Side-chain swaps in an antibody Fv against Cx9C motif-containing protein 4

The target was mitochondrial Cx9C motif-containing protein 4 from leotiomyceta: MAQSSPKNDVDAKPPCHPRACAIQDCLTRNNYNEAKCQDAVKALYECCNAFYERYGDDASTPSCPKPSLLRLKMKQQSEGK

The starting Fv, with its heavy (HC) and light (LC) chains each numbered sequentially, was: VH: EVQLQESGAELMKPGASVKISCKATGYTFVFYNIEWIKQRPGHSLEWIGEIDLLLREPYYNEKVKGKVTFTADASSNTAYMQLSSLTSEDSAVYYCARAWNLIDYWGQGTTLTVSS VL: DIELTQSPATLSVTPGDSVSLSCRASQSVGKRLHWYQQKSHESPRLLIKYASELESGIPSRFSGSGSGTDFTLSINSVETEDFGVYFCQQDYDIATTFGGGTKLDIK

Computed backbone of the complex, before any changes:
């Protein structure tokens, strides 16, 4: 029983696309209340981090923020609980 | 169609504060960042900062810390930038723009004039 | 901050001419360099993203090239609607910056 993880979606086309879709789905379900969707946001950032670790900071995907901003956002999430 | 509609032109006295609005339509508002950009007449574009609506976090250019505050109201799909302690150097056109991985749509601009 | 230096500051041409506009970064920005057009009394419009990718809806006479520190925007056979100011932008760094612009004028 394998569970899908955000890092497995690095191979999606475009990379990490399923994690971006999951945020949209969560927003729709929760009347666009982003506070209820922070786990989905974290999952996207984990996928994006794995994407940049694999392909380098010069790579890009429409699903991910730029590397420097991604790292800032992930730091803020870990400090914001 | 994606649209960003900014509030109208403002004429202000030095020392006052002003709040510029940016109403978004045609897309999922909270999914994207809103960027704020300043352009003085005959000058280039200067990035003021952004508000990340997914994380609910503003990021400011260090050069404007203490000068600006970003807020947003998701129920009205509107972002706001407040400028305080206005001086003549704040006279400019202020743009809001949408961004996910890059800036792709711009508002029409709000002209701010600060004169004594 | 990463400085972007655009040259020339002004370029006067006749419709039908082909032109190249330069943007140089103070340090490498990889491919994270974008080009915008700003016509008189209008907001900027995205033309080229990631140095060389043409934005949807932009005429094919526009093209971009370069990586690292040296970038070029080219317009083949300038049309009258192309006159205005062109800005480059880097978003490699968190603090995004813009070039000083190149004004494209009618000769």
């Amino acid at each position: 029983m394998a569970q899908s993880s955000p890092k497995n979606d690095v191979d999606a086309k475009p990379p990490c696309h399923p994690r971006a879709c999951a945020i949209q789905d969560c927003l729709t379900r929760n009347n666009y209340n982003e506070a209820k969707c922070q786990d989905a946001v974290k999952a996207l950032y984990e996928c994006c981090n794995a994407f940049y670790e694999r392909y380098g900071d010069d790579a890009s995907t429409p699903s991910c923020p730029k590397p420097s901003l991604l790292r800032l956002k992930m730091k803020q999430q870990s400090e914001g609980k | 169609e994606v649209q960003l509609q900014e509030s109208g032109a403002e004429l202000m006295k030095p020392g006052a504060s002003v709040k510029i609005s940016c109403k978004a339509t045609g897309y999922t508002f909270v999914f994207y960042n809103i960027e704020w950009i300043k352009q003085r007449p005959g000058h280039s574009l200067e990035w003021i900062g952004e508000i990340d609506l997914l994380l609910r976090e503003p990021y400011y250019n260090e050069k404007v810390k203490g000068k600006v505050t970003f807020t947003a109201d998701a129920s009205s799909n509107t972002a706001y930038m407040q400028l305080s302690s206005l001086t003549s150097e704040d006279s400019a056109v202020y743009y809001c723009a949408r961004a996910w991985n890059l800036i792709d749509y711009w508002g029409q601009g709000t002209t701010l004039t600060v004169s004594s | 901050d990463i400085e972007l230096t655009q040259s020339p500051a002004t370029l006067s041409v006749t419709p039908g001419d082909s032109v190249s506009l330069s943007c140089r970064a103070s340090q490498s920005v990889g491919k994270r360099l974008h080009w915008y057009q700003q016509k008189s009394h209008e907001s900027p419009r995205l033309l080229i993203k990631y140095a060389s990718e043409l934005e949807s809806g932009i005429p094919s006479r526009f093209s971009g090239s370069g990586s690292g520190t040296d970038f070029t925007l080219s317009i083949n056979s300038v049309e009258t609607e192309d006159f205005g100011v062109y800005f480059c932008q880097q978003d490699y760094d968190i603090a995004t910056t813009f070039g000083g612009g190149t004004k494209l004028d009618i000769k």

All structures and binding outcomes here were computed predictions, and none was measured.

The first variant, HC V30->P, ranked higher than the start. In CDR-H1, the valine had rested against target L27. Proline kept that contact and added target Y32, while nearby HC T28 also reached L27. The rigid ring may have settled the loop against this hydrophobic patch. This design became the parent for the next swaps.

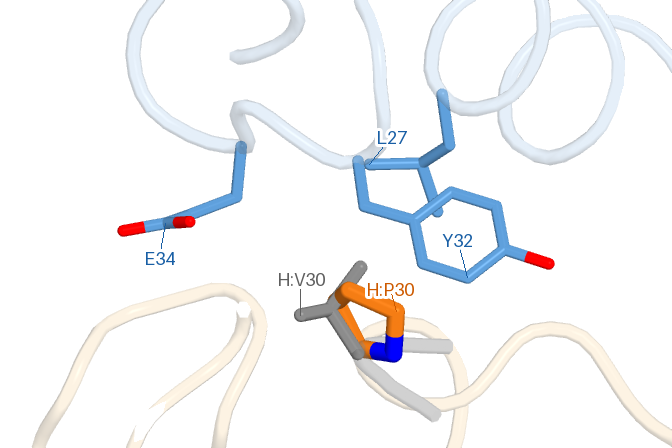
HC V30->P is shown with the old side chain in gray, the new one in orange, and target L27, Y32 and E34 in blue. Only one of the repeated predictions is pictured each time, with dashes for its possible hydrogen bonds; the text follows the consensus of the predictions, so the two can differ.

HC F31->Y + LC G30->M was predicted to be tolerated, with no gain, so the parent stayed. The tyrosine retained the phenylalanine's contacts with target I23 and Q24 but lost A20. The methionine in CDR-L1 lay against target D58, which glycine had only grazed, and HC T28 gained a hydrogen bond to target Q24. Small gains and losses may have cancelled.

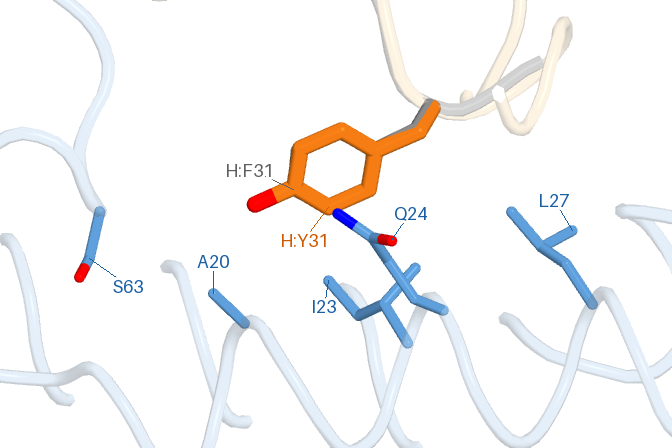
HC F31->Y is shown beside target A20, I23, Q24 and L27.

HC P30->R + LC Y92->F ranked far lower and was dropped. In the parent, the proline had covered target L27 and Y32, and the backbone of LC Y92 had hydrogen-bonded to target S68. The variant could not be placed reliably, so its contacts were unknown. Since phenylalanine could still offer that backbone bond, the long, charged arginine seemed the likelier cause.

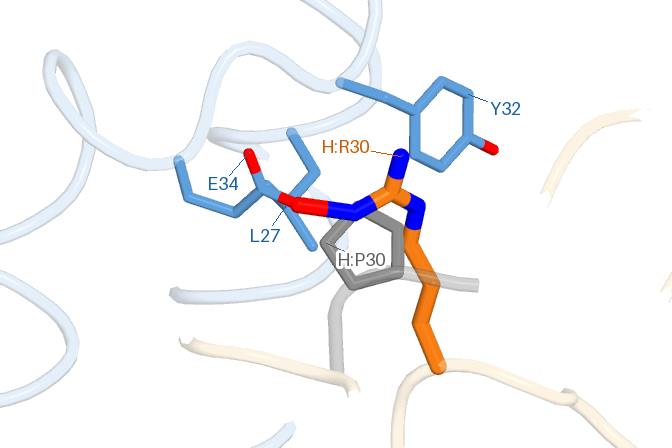
HC P30->R is shown with target L27, Y32 and E34.

HC P30->L + HC N101->L was predicted to be severely damaging. It too gave no trustworthy complex and was discarded. Besides removing the proline, it took away the CDR-H3 amide that had hydrogen-bonded to the backbone of target T61, something a leucine side chain cannot do. Either loss could have been responsible.

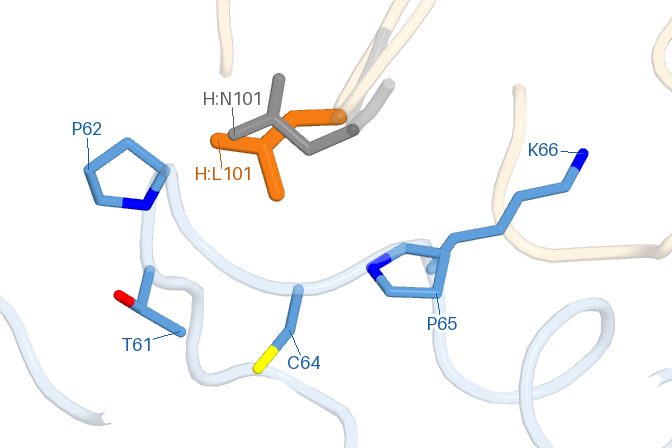
HC N101->L is shown near target T61, P62, C64, P65 and K66.

HC D52->Q + HC L53->R + HC W100->N ranked level with the parent and was not kept. In CDR-H2, the salt bridge from HC D52 to target K73 disappeared, and position 53 traded a faint contact with target E34 for one with Q24. The CDR-H3 tryptophan had lain against target L44, S63, C64 and P65 and hydrogen-bonded to the P62 and S63 backbone, whereas asparagine met only P62. The Fv also shifted, bringing HC F29 onto target H17 and P62 and HC F31 onto target L44, at the cost of contacts with target L27 and Y32. The new placement perhaps offset the losses.

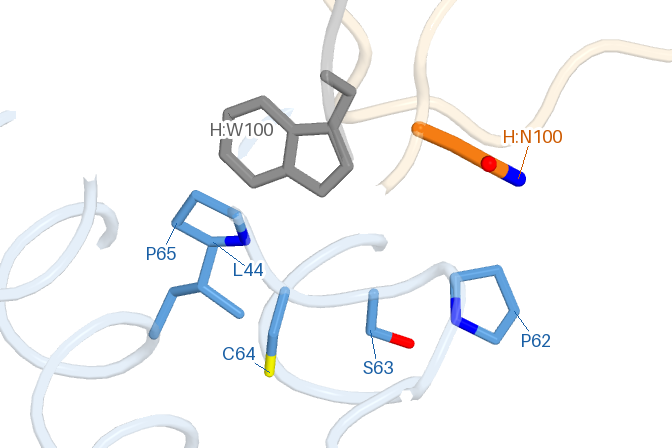
HC W100->N is shown among target L44, P62, S63, C64 and P65.

On its own, HC D52->K was expected to reduce affinity sharply, and the parent stood. The lysine still touched target K73, but a salt bridge had become a pairing of like charges. HC E57 picked up a bridge to K73, yet HC T28 left target L27 and Y32, and the HC L54 backbone lost its hydrogen bond to target Q38. Given that neutral glutamine had been tolerated alongside other swaps, repulsion probably added to the cost.

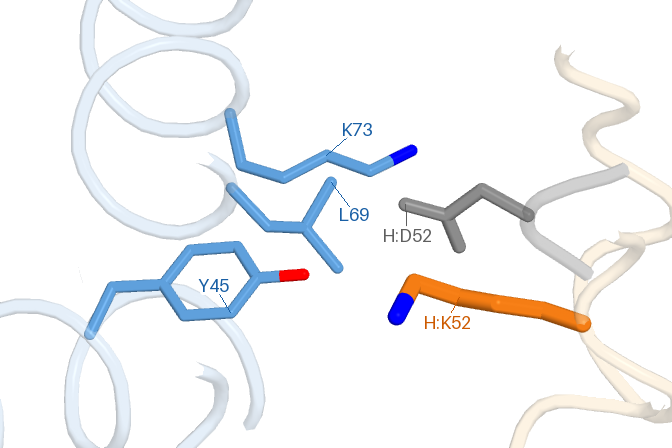
HC D52->K is shown with target Y45, L69 and K73.

HC F31->L + HC Y59->M + LC I94->F ranked far below the parent and was set aside. HC F31 had contacted target A20, I23 and Q24. HC Y59 had lain on target L72 and Q76, hydrogen-bonding to the latter, and LC I94 had sat against target S68 and L72. The swaps changed side-chain shapes facing two target helices, but without a dependable model of the complex the damage could not be traced to any one.

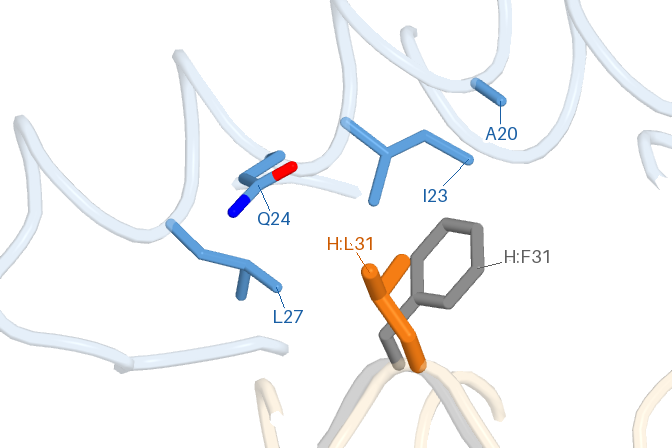
HC F31->L is shown beside target A20, I23, Q24 and L27.

The single swap HC W100->Y was expected to hurt, so tryptophan stayed. Tyrosine preserved the contact with target S63 and the hydrogen bond to its backbone, but gave up L44, C64, P65 and the bond to P62. A new contact between HC F31 and target L27 did not make up for this. With the Fv in this orientation, the smaller ring apparently covered too little of the target loop.

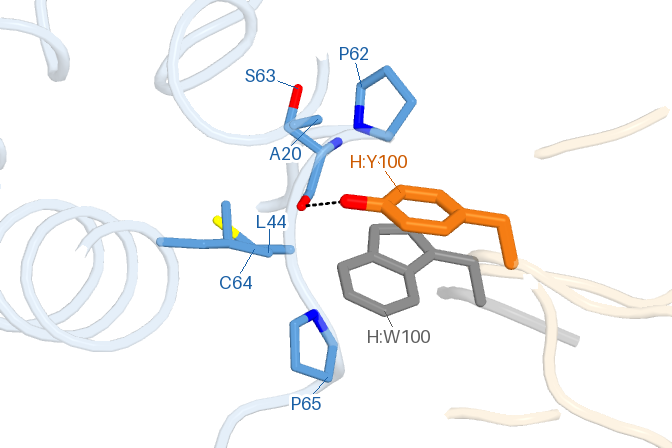
HC W100->Y is shown with target A20, L44 and the stretch from P62 to P65.

HC Y27->N + HC F31->Y was predicted to be advantageous and became the parent. Position 27 lost a marginal contact with target Y32, and the new tyrosine only skimmed target A20 and I23. Elsewhere, HC T28 withdrew from target L27 and Y32, HC L54 exchanged its backbone bond to target Q38 for contacts with L27 and E34, and HC W100 reached target L69. Since both swapped residues lost contact, any benefit was presumably indirect.

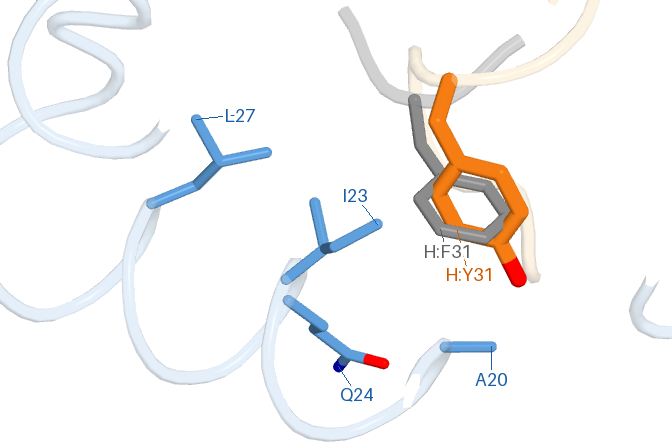
HC F31->Y is shown near target A20, I23, Q24 and L27.

With HC T28->F + HC N33->D, the ranking hardly moved, and neither swap was retained. Position 28 made no lasting contact before or after. The aspartate leaned on target L69 and formed a salt bridge with K73, both of which asparagine had merely brushed. HC N101 gained a bond to the target T61 backbone, while HC W100 lost target L69. These contacts did not explain the lack of gain.

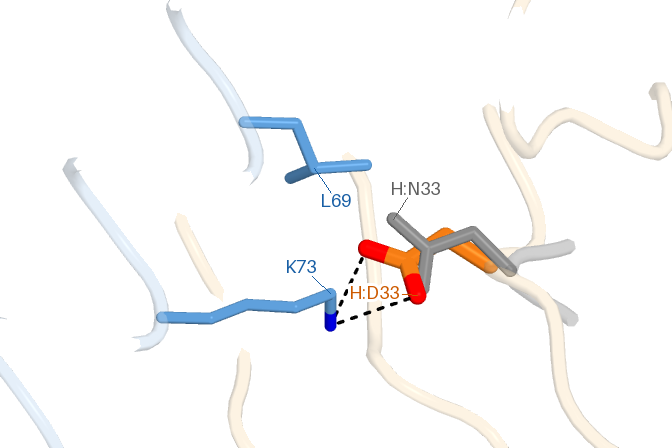
HC N33->D is shown with target L69 and K73.

HC T28->F + HC Y31->F + LC I94->V was predicted to be neutral, leaving the parent in place. Position 28 again stayed clear of the target, and HC F31 only grazed target I23. The CDR-L3 valine kept the contacts with target S68 and L72 and hydrogen-bonded to S68 through its backbone, while LC R32 reached target K66. The shorter side chain seemed to fit comfortably.

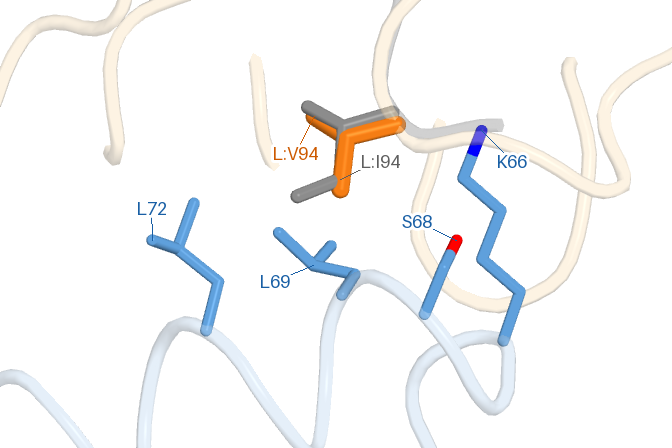
LC I94->V is shown beside target K66, S68, L69 and L72.

LC K31->I + LC Y92->W left the expected affinity about the same and was not carried forward. Isoleucine sat against target D58 as lysine had, and LC R32 gained contact with target K66. Position 92 still bonded to target S68 through its backbone, which probably explained why a larger ring mattered little.

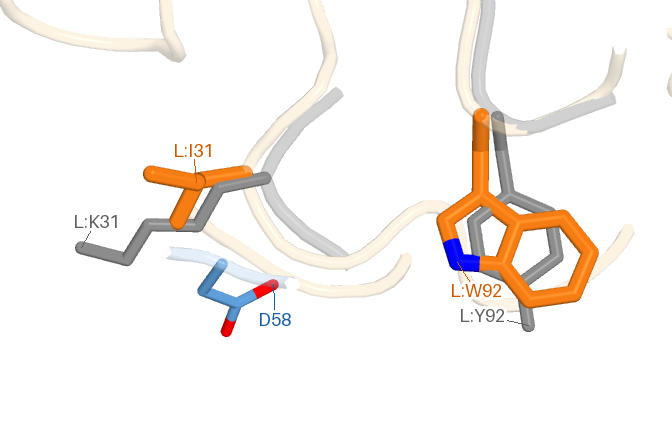
LC K31->I and LC Y92->W are shown with target D58.

HC Y31->F + HC E57->L + HC A99->Q was expected to enhance affinity, and it replaced the parent. The phenylalanine now nestled against target A20, I23 and L44, leucine firmed up a slight contact with target Q76, and glutamine extended to target K66, where alanine had held nothing. HC N33 gained a hydrogen bond to target K73 and HC N101 one to the target T61 backbone, though HC W100 lost target L69. Restoring phenylalanine had brought no gain in the earlier combination, so the benefit probably depended on its companions.

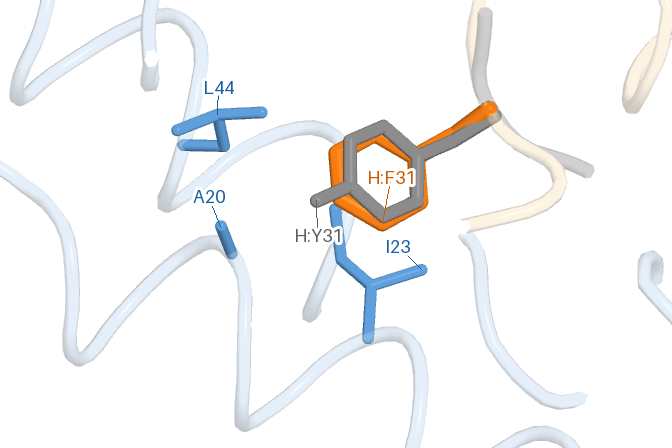
HC Y31->F is shown among target A20, I23 and L44.

HC L55->I + LC R32->F ranked much lower and was rejected. HC position 55 left its light contacts with target E34, Q38 and Y45 for K81. The phenylalanine kept arginine's contact with target P67 and added D57 and D58, and LC I94 reached target L69. However, HC N101 lost its hydrogen bonds to target Y52 and the T61 and C64 backbone. That loss, and a nonpolar ring replacing a positive charge beside acidic residues, plausibly outweighed the extra packing.

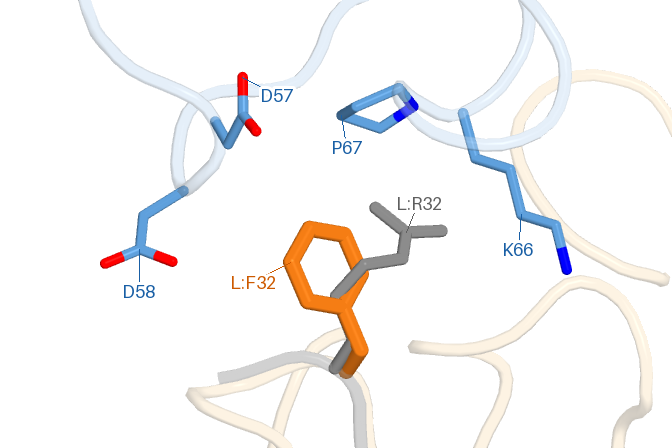
LC R32->F is shown with target D57, D58, K66 and P67.

HC P58->T + LC I94->V was expected to help and was kept. The threonine lightly touched target Q76, where proline had made no stable contact. Valine again held target S68 and L72 and added its backbone bond to S68, and HC F29 gained target C21. Since valine had also appeared in a neutral variant, loosening CDR-H2 may have contributed, though neither swap was tested alone.

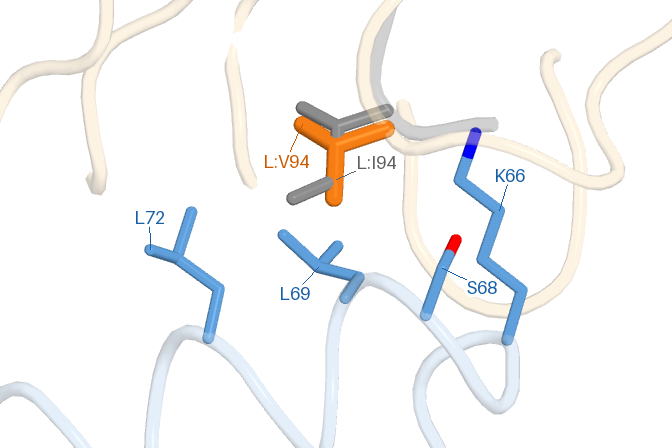
LC I94->V is shown near target K66, S68, L69 and L72.

That design was the best overall and ranked far higher than the start. It carried HC Y27->N + HC V30->P + HC E57->L + HC P58->T + HC A99->Q + LC I94->V, giving: VH: EVQLQESGAELMKPGASVKISCKATGNTFPFYNIEWIKQRPGHSLEWIGEIDLLLRLTYYNEKVKGKVTFTADASSNTAYMQLSSLTSEDSAVYYCARQWNLIDYWGQGTTLTVSS VL: DIELTQSPATLSVTPGDSVSLSCRASQSVGKRLHWYQQKSHESPRLLIKYASELESGIPSRFSGSGSGTDFTLSINSVETEDFGVYFCQQDYDVATTFGGGTKLDIK

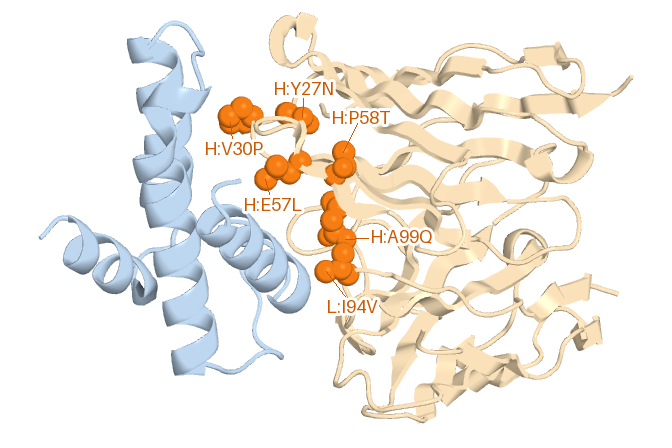
The final complex is shown with the target in pale blue, the Fv in pale orange and the side chains that differ from the start as orange spheres.

Overall, the predictions favored nonpolar side chains against the target's helices. HC F29, P30, F31 and L54 covered the face from target H17 to L27, with proline preferred at HC 30 and either phenylalanine or tyrosine accepted at HC 31. HC L57, HC Y59 and a compact branched residue at LC 94 covered target S68, L72 and Q76. Complementary charges accompanied them, HC D52 with target K73 and HC R56 with target E34. Along the target loop from T61 to K66, the favored design placed a broad tryptophan at HC 100 between the amides of HC Q99 and N101, while the CDR-L3 backbone bonded to target K66 and S68. The predictions argued against lysine at HC 52 and tyrosine at HC 100. Less certainly, because those swaps came in groups, they disfavored replacing HC P30, removing the rings at HC 31 and 59, enlarging LC 94, or making HC N101 or LC R32 nonpolar.